# Mutating a minibinder against phosphoenolpyruvate synthase

The binder covers a surface of phosphoenolpyruvate synthase from Actinomycetes where nonpolar side chains on strands lie beside loops and helices bearing charged groups. It has 64 residues and two helices. All structures and outcomes here are computed, and none comes from a binding experiment.

Target sequence: MSDNAFVVRDVQQPGFVTTEAAYREFVRAARLRPLIATQLRRLREGADLVAVGAAIRTAYFDAQMPAEIAAALEEASAGLGEPDAELVVGSVVPGDQLDEFLTGPHQIFVGVSGQRALQAAVKRCWGSLFNDRAIIYREVRDIDHLTVDLAVRIEPMATTTTDRAAEADLQDASVG

Starting binder: SAEEKRERLFALAALHQRLNEELDEVERRGRNGGPKEEVRREAERVAALIPEVVRQIEETLRAN

In silico complex, binder last:
Amino acid sequence: MSDNAFVVRDVQQPGFVTTEAAYREFVRAARLRPLIATQLRRLREGADLVAVGAAIRTAYFDAQMPAEIAAALEEASAGLGEPDAELVVGSVVPGDQLDEFLTGPHQIFVGVSGQRALQAAVKRCWGSLFNDRAIIYREVRDIDHLTVDLAVRIEPMATTTTDRAAEADLQDASVG
Amino acid sequence: SAEEKRERLFALAALHQRLNEELDEVERRGRNGGPKEEVRREAERVAALIPEVVRQIEETLRAN
């Protein structure tokens, strides 16, 4: 297995980022491709864009997170603090600025606490690939919807590692 | 303070969500036959605000 096939540590800040492999495995395991194809066909036949987009995004959110990805998220997030520590979860495009025309609106969730909420926030980020604007952009430009990926960054909301270490040192020293 | 940082992050996240909802609504109006020039102008105004709010969230998160 590659080093964290589904997550990678952010080398500049505390936190981690989901990989393209995590998104692709989620789509595969949730069997989203045939559902997306069906909804896009409905759209091209005249169905309401709002209904089509909602159906796709609901399928993303309702899908079960594959066990291997859930385990990777749990392991990576355990390194960020206490199990109930609040996290910030946001969508990114690896290596480049987020292109909201191509990949949908930038998603940011604050105060995310616990594994259930973490998984939900990640799925909402992934599902934003099918925001109504992004669907239309890709349709108009004849871009294959299934070739677009999205990474999700997860980081602690509270103090930095430096601040936590400094606070711990101060409290220990003050016992004298 | 950590409390001020948390309150600011929640306020900015709420603003970010509201701006995205507004943009979706404006763009929906355009697709449903709304006035094209007015819709384009409003969409550009709202869309320009979103990157600045994201930048402020990131700045606040890092500031400690």
């Amino acid at each position: 297995m590659s080093d964290n096939a589904f997550v990678v540590r952010d080398v500049q800040q505390p936190g981690f980022v989901t990989t393209e492999a995590a998104y692709r495995e989620f789509v595969r395991a949730a069997r989203l491709r045939p559902l997306i194809a069906t909804q896009l066909r409905r759209l091209r036949e005249g169905a309401d864009l709002v209904a089509v987009g909602a159906a796709i995004r609901t399928a993303y959110f309702d899908a079960q997170m594959p066990a291997e990805i859930a385990a990777a998220l749990e392991e990576a997030s355990a390194g960020l603090g206490e199990p109930d520590a609040e996290l910030v979860v946001g969508s990114v495009v690896p290596g480049d600025q987020l292109d909201e025309f191509l990949t949908g609106p930038h998603q940011i969730f604050v105060g995310v606490s616990g594994q259930r909420a973490l998984q939900a926030a990640v799925k909402r980020c992934w599902g934003s690939l099918f925001n109504d604007r992004a669907i239309i952009y890709r349709e108009v430009r004849d871009i294959d919807h299934l070739t677009v990926d999205l990474a999700v960054r997860i980081e602690p909301m509270a103090t930095t590692t430096t601040d936590r270490a400094a606070e711990a040192d101060l409290q220990d020293a003050s016992v004298g | 303070s950590a409390e001020e940082k948390r309150e600011r992050l929640f306020a900015l996240a709420a603003l970010h969500q509201r701006l995205n909802e507004e943009l979706d609504e404006v763009e929906r109006r355009g697709r449903n036959g709304g006035p094209k020039e007015e819709v384009r102008r409003e969409a550009e105004r709202v869309a320009a605000l979103i990157p600045e709010v994201v930048r402020q969230i990131e700045e606040t998160l890092r500031a400690n």

Each mutant is made from, and compared with, the working design, meaning the best so far. Mutations are always in the binder.

## L61A

Would L61A hurt binding? Yes, it is predicted to hurt. On helix 2, L61 rests against target V88, E155 and M157, whereas alanine only grazes the surface. The shorter side chain probably leaves this patch underfilled.

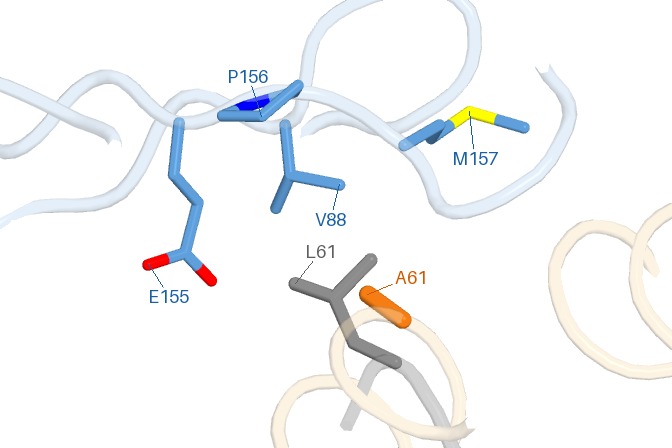
L61A beside target V88, E155, P156 and M157, with the old side chain gray, the new one orange and target residues blue. In every panel, a dashed line is a polar contact in that particular model; the text counts only contacts that most of the models share.

## R6V, L9I and N64W

How does predicted affinity change with R6V, L9I and N64W? It falls sharply. On helix 1, R6 normally forms a salt bridge with target E86 and joins L9 against target M157, while the binder's terminal N64 makes little contact. Valine cannot keep that bridge, but the mutant has no reliable pose and no single mutation can be blamed.

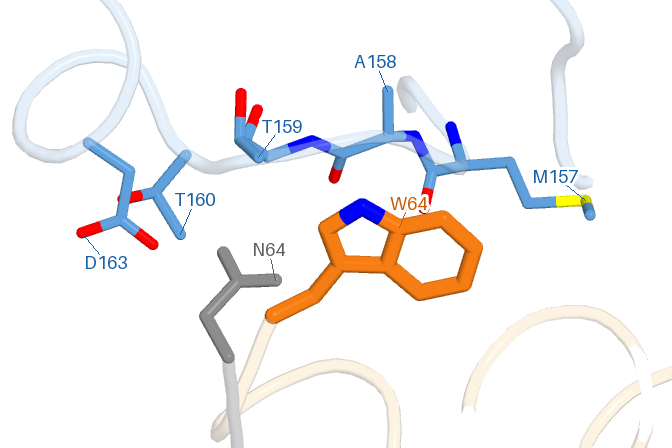
N64W overlaid on the earlier pose, near target M157, T159, T160 and D163.

## F10W

Is F10W a good or bad idea for binding? Bad: predicted binding drops steeply. F10, on helix 1, lies against target V110, G111 and M157. The mutant cannot be placed with confidence, suggesting that tryptophan's larger ring fits poorly here.

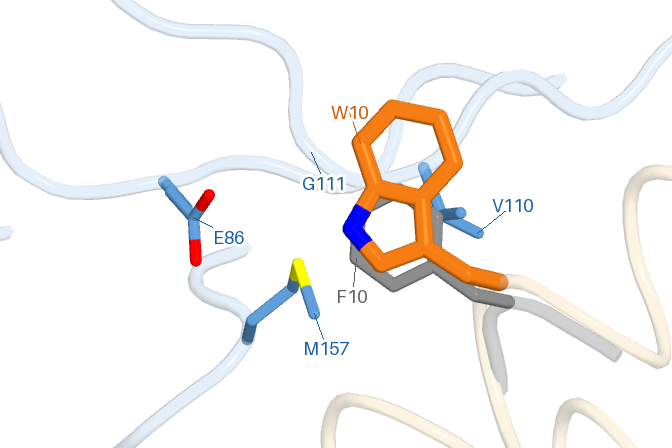
F10W with target E86, V110, G111 and M157.

## R31E and R62N

Would R31E and R62N loosen the binder's hold? Yes, a large loss is predicted. On helix 1, R31 leans on target L49, which glutamate only brushes. On helix 2, asparagine gives up R62's salt bridge to target E155 and hydrogen bond to target Q13. Either loss could matter.

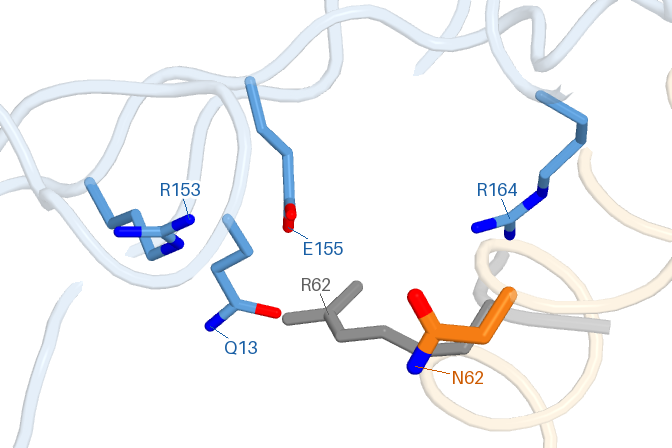
R62N with target Q13, R153, E155 and R164.

## R28K and I57M

What happens to predicted affinity with R28K and I57M? It falls a long way. On helix 1, lysine loses R28's faint contact with target V50. On helix 2, methionine still meets target I108, but binder H16 no longer does. Packing may be disturbed, though these modest shifts do not clearly explain so large a drop.

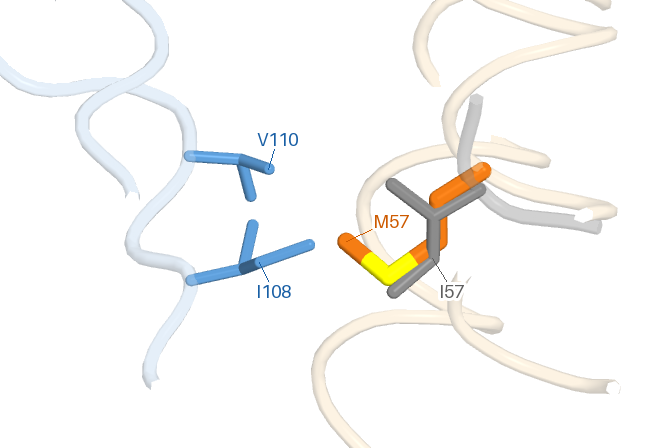
I57M with target I108 and V110.

## R6N and V54Q

Are R6N and V54Q a good move? No, modelled binding is much weaker, with no dependable pose. Asparagine lacks the charge that pairs R6 with target E86. Glutamine puts a polar group where V54, on helix 2, nestles against target H106 and I108. Both are plausible causes.

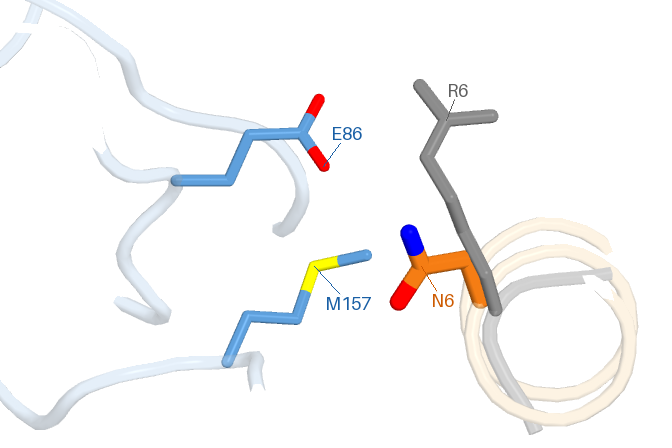
R6N overlaid on the earlier pose, near target E86 and M157.

## F10H, H16F and L61Q

Would F10H, H16F and L61Q hurt binding? Yes, they are predicted to hurt badly. Binder F10 and L61, both touching target M157, become more polar. Phenylalanine cannot reproduce the hydrogen bond from H16, on helix 1, to the backbone of target H106. No trustworthy pose emerges, and the effects cannot be separated.

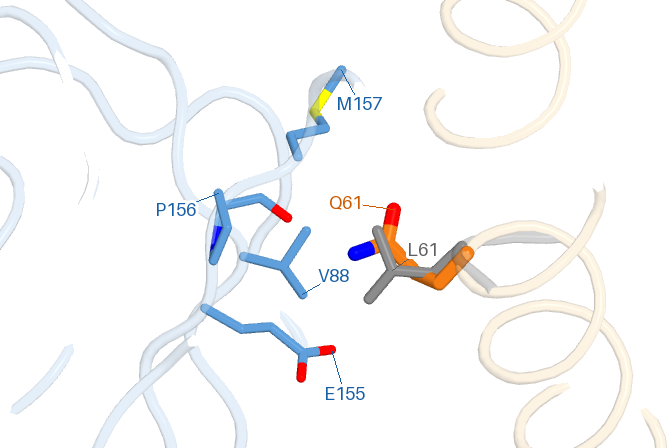
L61Q overlaid on the earlier pose, near target V88, E155, P156 and M157.

## F10D and A13V

How does predicted affinity respond to F10D and A13V? It plunges, and the binder's placement becomes uncertain. F10 and A13 sit a helical turn apart, both against target V110. Aspartate may bury a charge there, while valine may crowd a space suited to alanine.

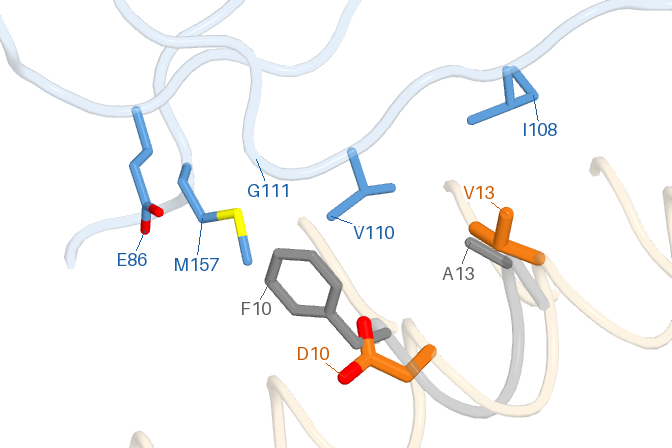
F10D and A13V with target E86, I108, V110, G111 and M157.

## A2R, H16N and P51A

A2R, H16N and P51A: good idea or bad? Good, predicted affinity rises. Near the start of helix 1, R2 gains a salt bridge to target E167, though it also approaches the like-charged target R164. N16 keeps the hydrogen bond to the backbone of target H106 but sheds histidine's packing. Binder position 51 has no steady contact either way, yet replacing proline may stabilize helix 2.

Elsewhere, binder N20 gains hydrogen bonds to target R133 and binder L23 meets target F101, while binder E27 loses its salt bridge. No mutation can take sole credit, and all three enter the working design.

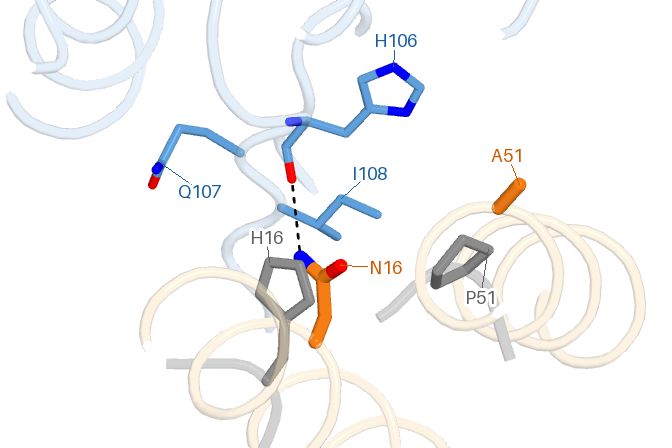
H16N and P51A with target H106, Q107 and I108.

## N16E, D24Q and N64M

Would N16E, D24Q and N64M weaken binding? Yes, a severe loss is expected, with no convincing pose. Glutamate's side chain cannot donate N16's hydrogen bond to target H106. D24, on helix 1, bonds to target N131 and pairs with target R133 through a charge that glutamine lacks. Binder N64 has no steady contact, so the other two mutations seem likelier causes.

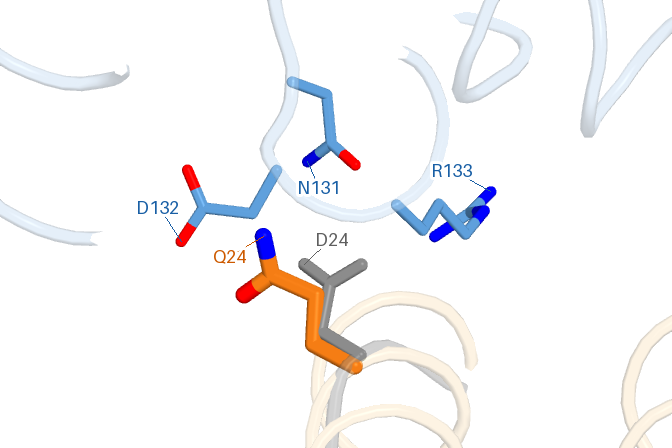
D24Q overlaid on the earlier pose, near target N131, D132 and R133.

## E7A and E52D

What do E7A and E52D do to predicted affinity? They raise it, and both join the working design. Neither position 7 on helix 1 nor position 52 on helix 2 steadily touches the target before or after, so contacts do not explain the gain.

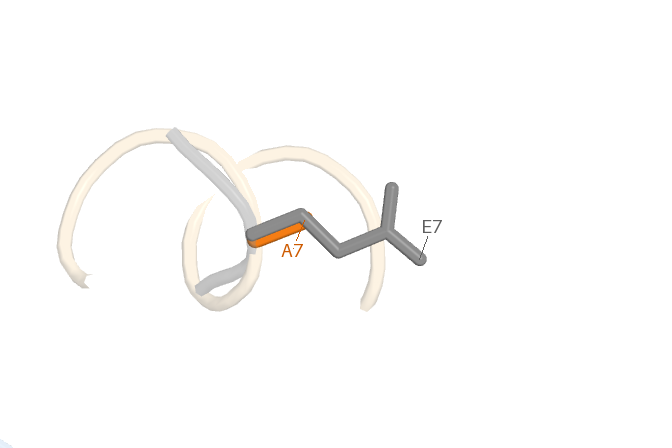
E7A, with no target residue close enough to draw.

## A63S

Is A63S good or bad for binding? Neither, really: predicted binding holds about steady. Neither alanine nor serine engages the target from this spot in the binder's tail. The working design keeps alanine.

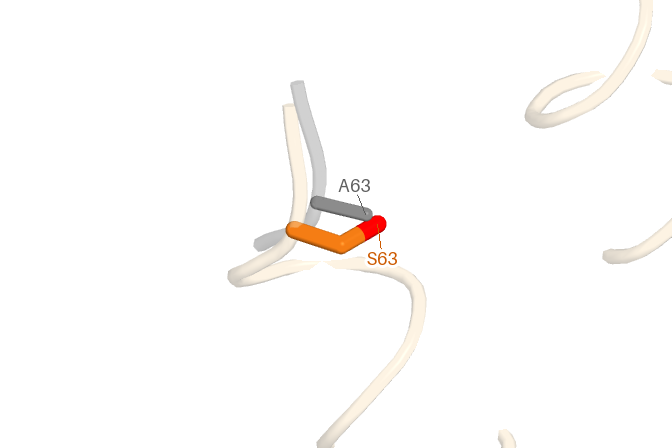
A63S, with no target residue close enough to draw.

## D24M, E27W and A63S

Would D24M, E27W and A63S hurt how the binder sticks? Yes, predicted binding suffers greatly, and the pose changes. On helix 1, M24 trades aspartate's bonds to target N131 and R133 for packing against target D132 and I136. Position 27 leaves target R133 for target L43, L49, I136 and E139. A63S has little effect alone, so the new packing probably fails to repay the lost interactions.

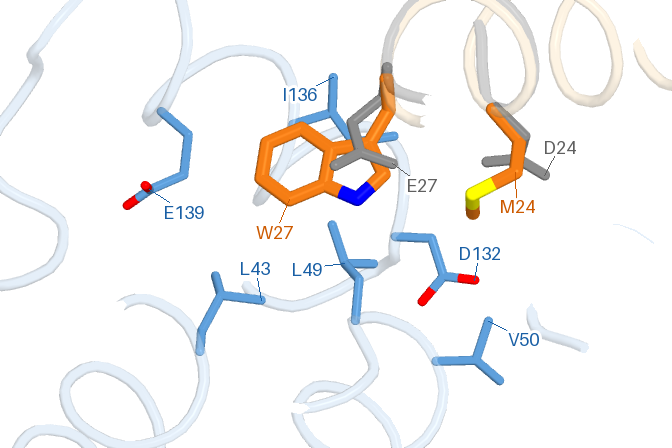
E27W and D24M, with the old binder overlaid on the new pose, near target L43, L49, D132, I136 and E139.

## R2L, L61A and A63L

Where does predicted affinity go with R2L, L61A and A63L? Far down, with no reliable pose. In the current working design, neither R2 nor A63 holds a steady contact, while L61 rests on target V88 and E155. L61A, already unfavorable alone, probably contributes.

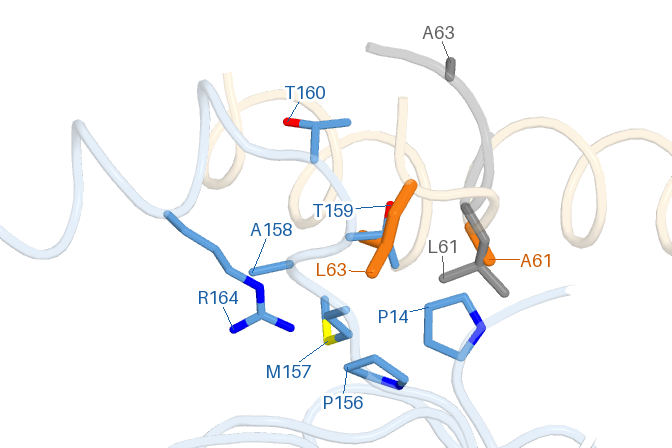
L61A and A63L overlaid on the earlier pose, near target P14, P156, M157, A158 and T159.

## R31W

R31W: good idea or bad? Good, predicted affinity rises, and the working design takes it. At the end of helix 1, arginine touches target L49 and I136. Tryptophan keeps both and adds target L43 and E139, so its broad ring probably covers this largely nonpolar patch better.

Nearby, binder R28 settles against target V50, and binder D24 swaps its hydrogen bond to target N131 for one to the backbone of target R133.

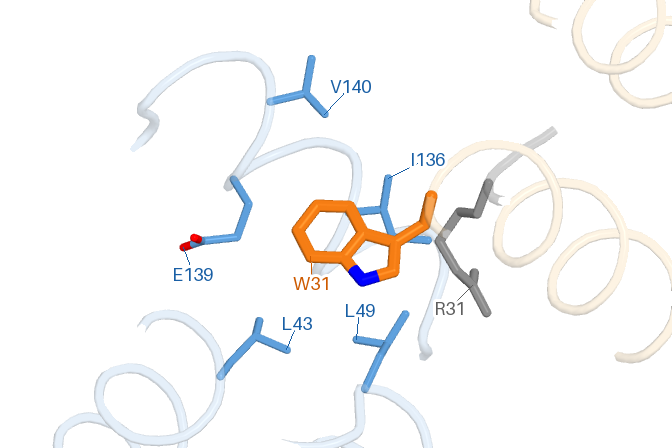
R31W with target L43, L49, I136, E139 and V140.

## R6I, D24E and E44D

Would R6I, D24E and E44D hurt binding? Yes, a large drop is predicted. I6 still touches target M157 but cannot pair with target E86. The longer E24 bonds to target N131 and D132, yet loses the salt bridge to target R133 and sits near target D132's negative charge. On helix 2, D44 loses only a glancing contact with target L102. The two lost bridges may explain much of the drop.

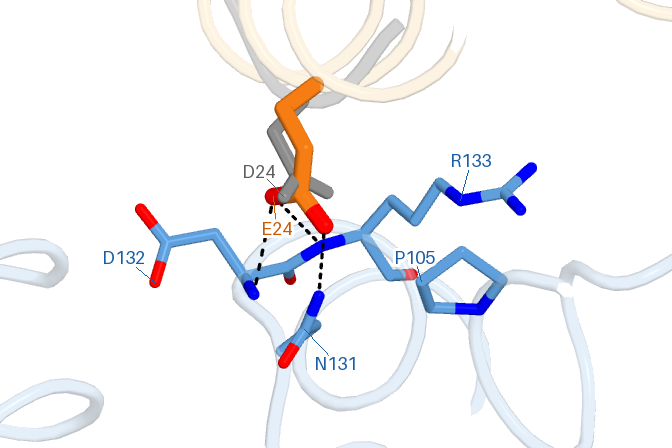
D24E with target P105, N131, D132 and R133.

## The final design and what the target wants

The best design carries A2R, E7A, H16N, R31W, P51A and E52D. It is predicted to bind far better than the start, with a confidently modelled interface.

Final sequence: SREEKRARLFALAALNQRLNEELDEVERRGWNGGPKEEVRREAERVAALIADVVRQIEETLRAN

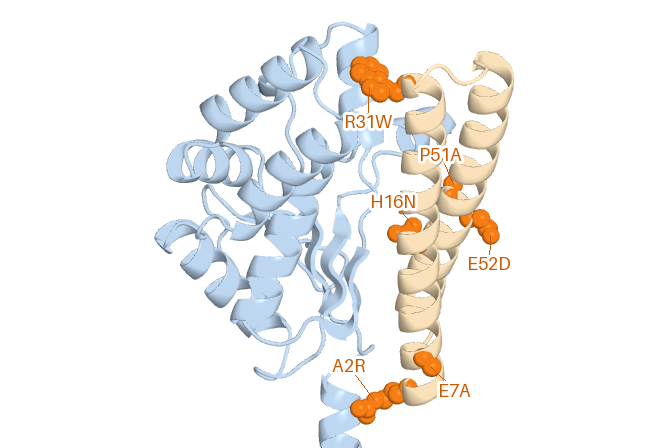
The final complex, with the target pale blue, the binder pale orange and side chains that differ from the start as orange spheres.

The predictions favor nonpolar binder residues over the target's strands: phenylalanine at 10 against target V110, G111 and M157, and leucine at 61 against target V88 and M157. They also favor tryptophan at 31 against target L43, L49 and I136. Single mutations support these three choices.

Combined mutations suggest, less firmly, keeping binder A13 small and binder V54 and I57 branched and nonpolar. They also support arginine at 6 for target E86, a hydrogen bond donor such as asparagine at 16 for target H106, and aspartate at 24 for target R133.

The predictions discourage enlarging binder position 10, shrinking 61, making either polar, or giving up the salt bridges at 6 and 24.